The binder covers a patch of short strands, loops and a helix end on an RNA-binding S4 domain-containing protein from Rhodospirillales, along with part of that target's proline-rich tail. All structures here are computed rather than measured, as is every verdict on whether a swap strengthens binding, weakens it or leaves it alone.

The target sequence: MEALRIDKWLWFARFCKSRSLAQHLLAEGGVILNERPVVKASATVRSGDELIFRQGRAWRRVLVLDLGHRRGPAPEAQGLYRELAAPEAATDPWEWPPALPFPTSDSPPGGTRRKP

The starting design, a helical minibinder of 94 residues: HEVEELEEELERLQRAIISIMRDLKRRGIRDPEEAFRRIKSGGLPMSHVAFIFQVWVRVRKAPSDEDARRIIEEILRRLRRYYERRIRRLRRRQ

Each step applies several swaps to the baseline, the best design so far, so explanations involving any one swap are inferences.

What happens when the starting design takes E33K/Q54N/E74D/L79F?

Predicted affinity decreases, and the swaps are dropped. On binder helix 3, N54 keeps glutamine's hydrogen bond to the target's E28 backbone, but the shorter side chain leaves target G29 and G30 for W59. The other three positions have little contact before or after, and the binder shifts.

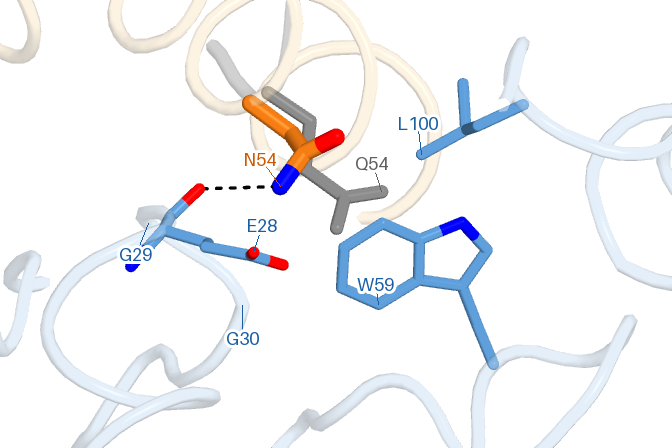
Q54N near target E28, G29, G30 and W59, with the old binder laid onto the new pose, the old side chain gray, the new orange and target residues blue. The close-ups each come from a single predicted structure, whose polar contacts are dashed; the text goes by what most predictions agree on, which may be fewer bonds.

How does F36Y/A50L/R60A fare?

It scores far above the start and becomes the baseline. Alanine 50 meets only target W59, whereas leucine also reaches I32, plausibly filling out a hydrophobic patch. On helix 2, Y36 keeps phenylalanine's place against target I32 and P37, while position 60 stays off the interface. Binder Q54 gains a hydrogen bond to target R54.

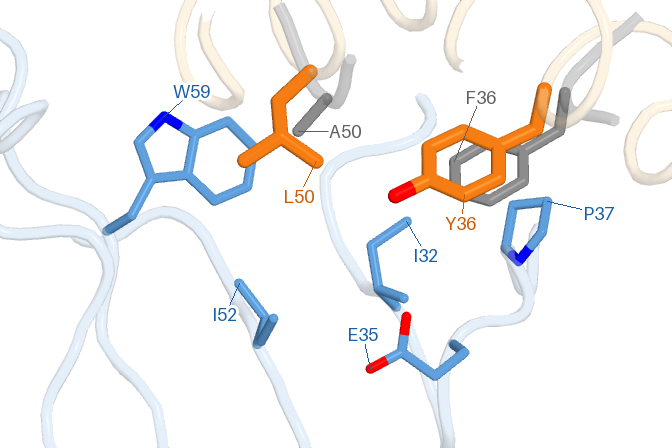
F36Y and A50L among target I32, P37, I52 and W59.

What comes of K40R/H48F/Y83F/R86K?

Predicted binding is essentially unchanged, so the baseline stays. Binder positions 48 and 83 lean on target W94 before and after, and R40 only grazes target E35. On helix 4, K86 forms a salt bridge with target E95, without a net gain for the set.

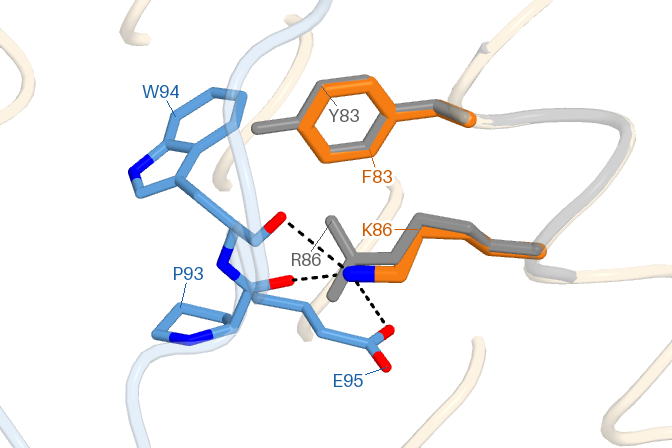
R86K and Y83F beside target P93, W94 and E95.

What does M46L/S47A/F51M/I75T do?

It is predicted to boost binding and is carried forward as the new baseline. F51 on helix 3 only skims the tail, but flexible methionine settles against target D92 and W94. Position 75 moves from target L100 to W94, while L46 and A47 make only light contact. A better seat for the tail may explain the gain.

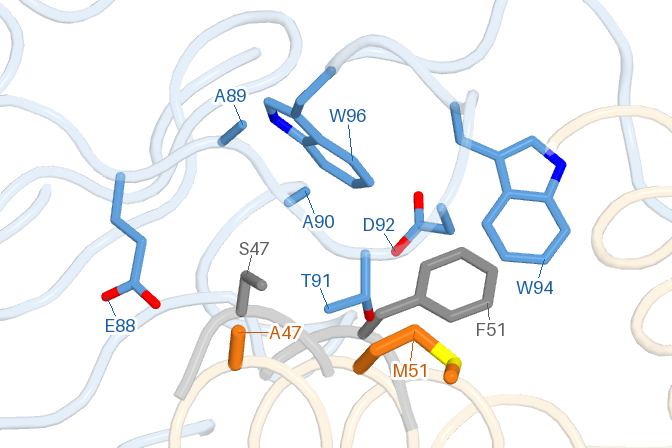
F51M and S47A with target T91, D92, W94 and W96.

Where does Y36L/D67N/Y82F land?

Far below the baseline, and it is discarded. The variant cannot be placed reliably, so its contacts are unknown. In the baseline all three residues engage the target: Y36 at I32 and P37, D67 through hydrogen bonds to S105, and Y82 along T91 to P93.

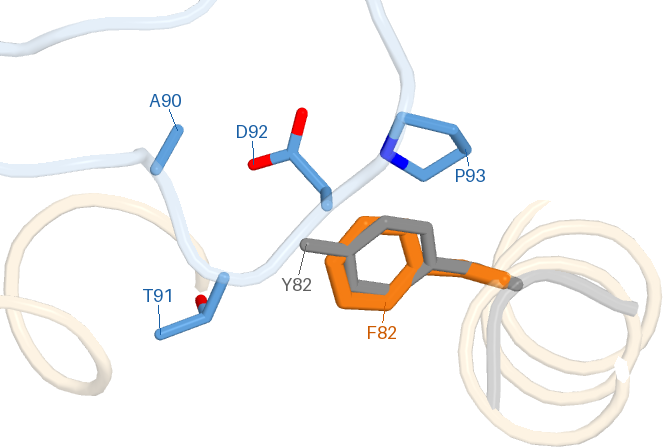
Y82F laid onto the earlier pose, near target T91, D92 and P93.

And E33R/L50Q/Y83D?

Predicted affinity is much lower. Binder E33 has a salt bridge with target R36, and arginine instead brings two positive charges together. Polar Q50 keeps target W59 but loses I32, while position 83 has little contact to lose. Repulsion and poorer hydrophobic packing could both contribute.

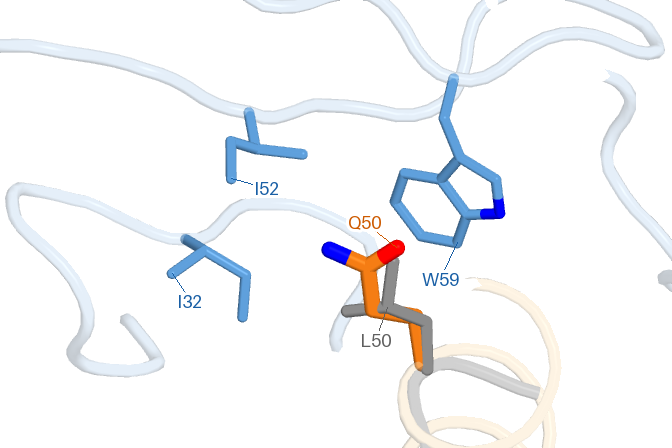
L50Q facing target I32, I52 and W59.

What is the effect of L13F/P32Q/E33D/I71V?

Predicted binding is sharply reduced. The shorter D33 loses the salt bridge with target R36, although Q32 adds a hydrogen bond to the target's P37 backbone, F13 reaches target W94, and V71 retains target F102. The binder shifts and sheds other tail contacts, leaving no clear single cause.

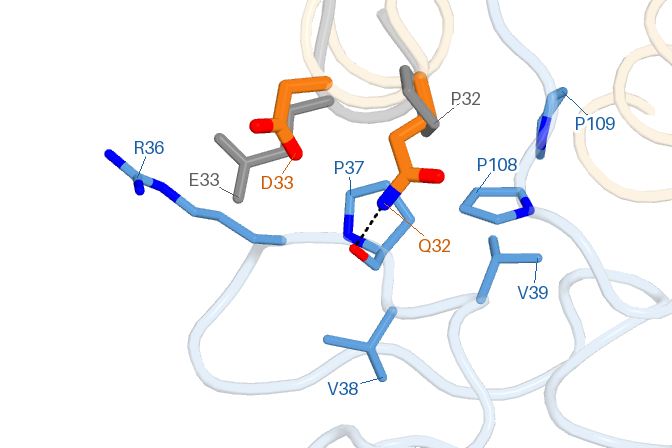
P32Q and E33D near target R36, P37 and V39.

How does E33V/H48D/R78G compare?

It scores about level with the baseline, which is retained. V33 trades the salt bridge for packing against target P37, D48 hydrogen-bonds to target T91, and G78 gives up most contact with target P93 and W94. Binder R58 also loses its salt bridge with target E28. Both bridges seem dispensable here, unless new contacts compensate.

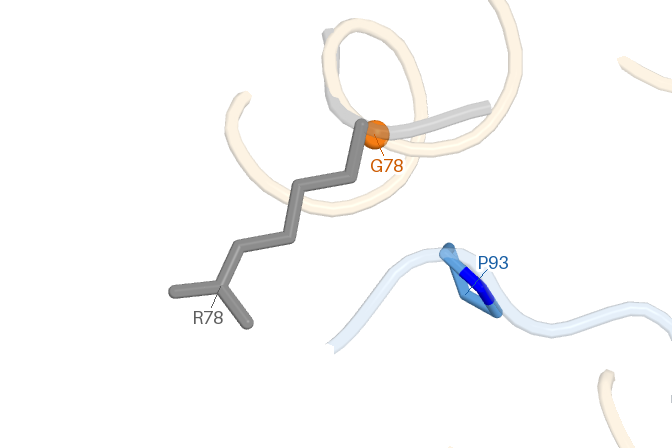
R78G beside target P93.

What follows from L13F/A47F/L50F/T75A?

Predicted affinity decreases steeply. F47 lies against target W59, W96 and P97, and F50 adds target I52, but A75 lets go of target W94 and F13 makes no lasting contact. Two bulky rings may displace helix 3, since binder Q54 loses its hydrogen bond to the target's E28 backbone.

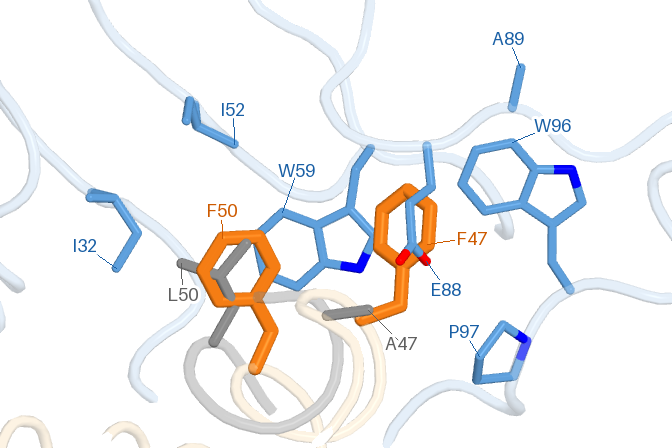
L50F and A47F among target I32, I52, W59 and W96.

What about E33I/K61E/I71R?

This step is predicted to diminish binding. I33 rests on target P37, as valine did without a net cost, so suspicion falls elsewhere. E61 cannot donate lysine's hydrogen bond to the target's A27 backbone, and charged R71 abandons target F102. Binder Q54 again loses its hydrogen bond.

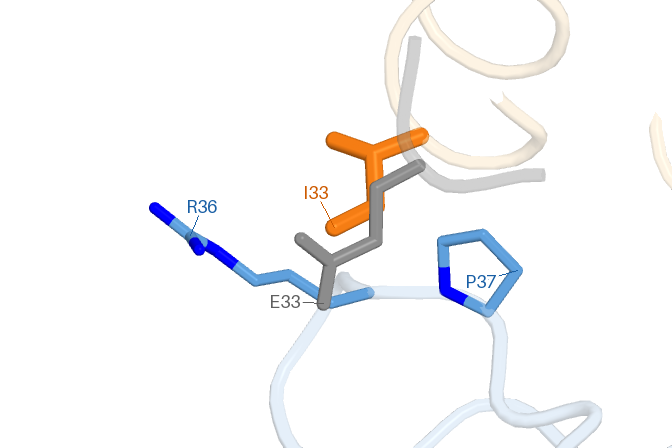
E33I next to target R36 and P37.

How does the design respond to L50F/R70K/E74D/R78A?

Predicted affinity is lower. F50 again adds target I52, while helix 4 changes partners: position 70 leaves target S105, 74 leaves P103, and 78 moves from P93 and W94 to L100. Extra contact at the strands apparently does not offset the rearrangement.

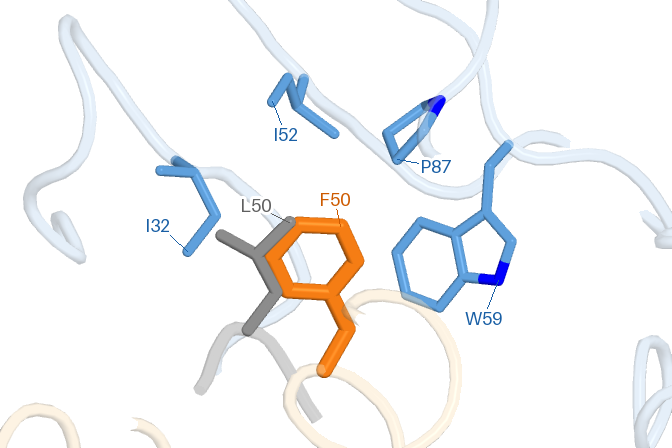
L50F with target I32, I52, W59 and P87.

What does L13M/L46I/E66D/D67N bring?

Predicted binding is reduced. Of these binder residues, only D67 has substantial contact, touching target T104 and hydrogen-bonding to both the backbone and side chain of S105. Neutral asparagine keeps none of this, suggesting that the charged carboxylate is the better acceptor here.

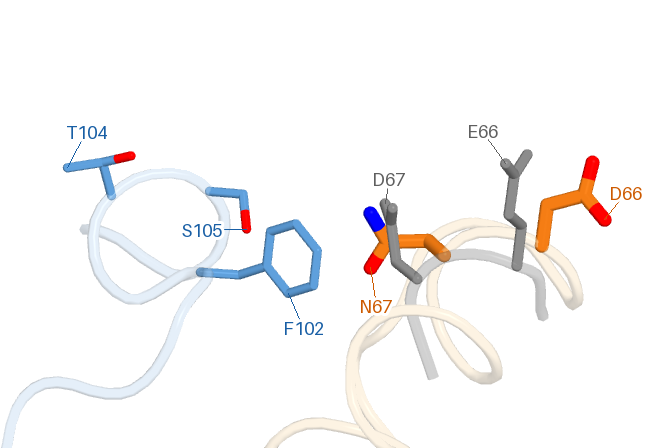
D67N and E66D near target F102, T104 and S105.

How does K61W/R70T/E74M/R78M turn out?

It scores below the baseline. W61 exchanges the hydrogen bond to target A27 for packing against target P108 and P109. T70 and M74 lose hold of the tail, though M78 keeps target W94. The new proline contacts seem an insufficient replacement.

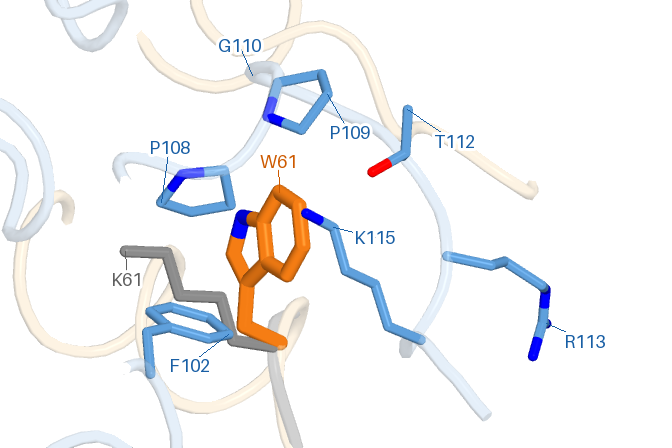
K61W near target F102, P108 and P109.

What results from V57R/R70N/Y82T?

Predicted affinity is far lower. R57 replaces valine's packing against target E28 with a hydrogen bond to the A27 backbone. N70 loses target S105, and small T82 keeps little of tyrosine's contact with target T91 to P93. The binder also slips off target F102, so the cost may be cumulative.

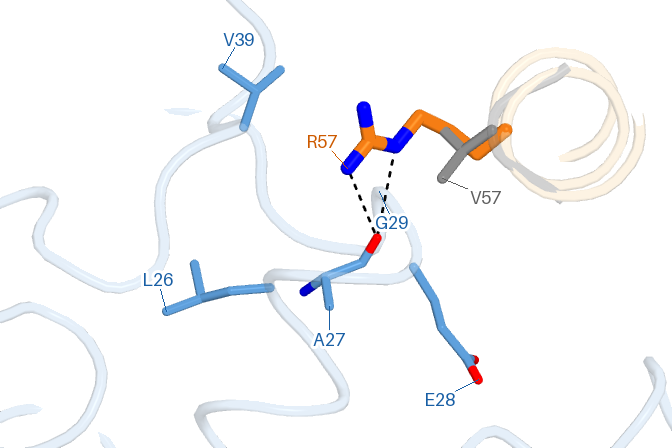
V57R beside target A27, E28 and G29.

Where does A47T/M51F/R78G/Y82M stand?

Predicted binding is about the same, and the baseline remains. T47 meets target E88, F51 moves to target L100 and P101, M82 moves to target P97, and G78 makes little contact. The tail appears able to settle in another arrangement, so neither M51 nor Y82 looks indispensable.

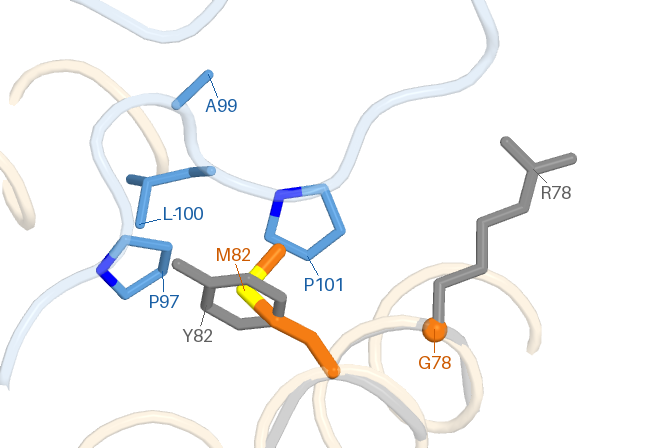
Y82M and R78G with target P97, L100 and P101.

What happens with Y36S/Q54N/I71Q?

Predicted binding is greatly reduced, and no trustworthy pose emerges. The swaps remove the ring that covers target I32 and P37, shorten the side chain reaching target E28 to G30, and put a polar group where isoleucine meets target F102. Any of these might contribute.

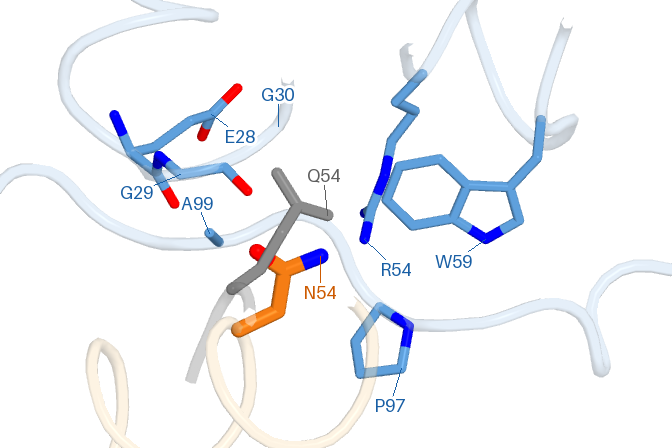
Q54N with target E28, G29, G30 and W59.

The best design overall carries F36Y/A50L/R60A and M46L/S47A/F51M/I75T, with a confidently modelled interface and predicted affinity far above the start. Its sequence: HEVEELEEELERLQRAIISIMRDLKRRGIRDPEEAYRRIKSGGLPLAHVLMIFQVWVRVAKAPSDEDARRIIEETLRRLRRYYERRIRRLRRRQ

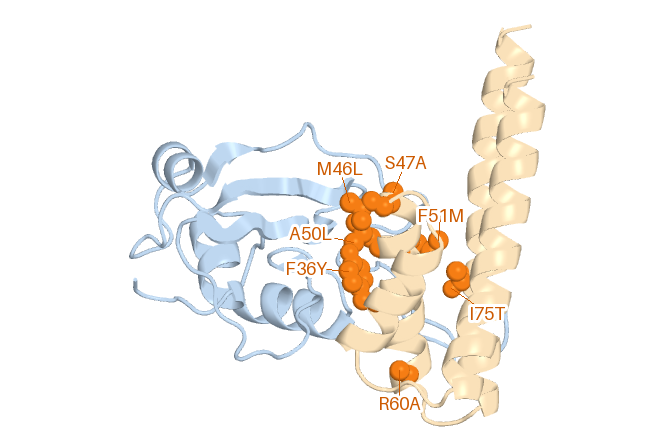
The final complex, with the target pale blue, the binder pale orange and side chains that differ from the start as orange spheres.

What, then, does this target want from a binder?

The predictions favor hydrophobic cover over target I32, P37, V39 and W59: an aromatic ring at binder position 36 and leucine at 50, alongside P32 and the untested F53. They also favor Q54 and K61 for hydrogen bonds to the target backbone at E28 and A27, with compact V57 between them.

Along the tail, the favored design sets M51 and T75 against target W94, nonpolar I71 against F102, and D67 against S105. Binder positions 33, 47, 48, 51, 78 and 82 tolerate some change in the combinations tried.

The choices to avoid, each seen only alongside other swaps, are a nonaromatic residue at 36, glutamine or phenylalanine at 50, asparagine at 54 or 67, a polar residue at 71, and a positive charge at 33 near target R36.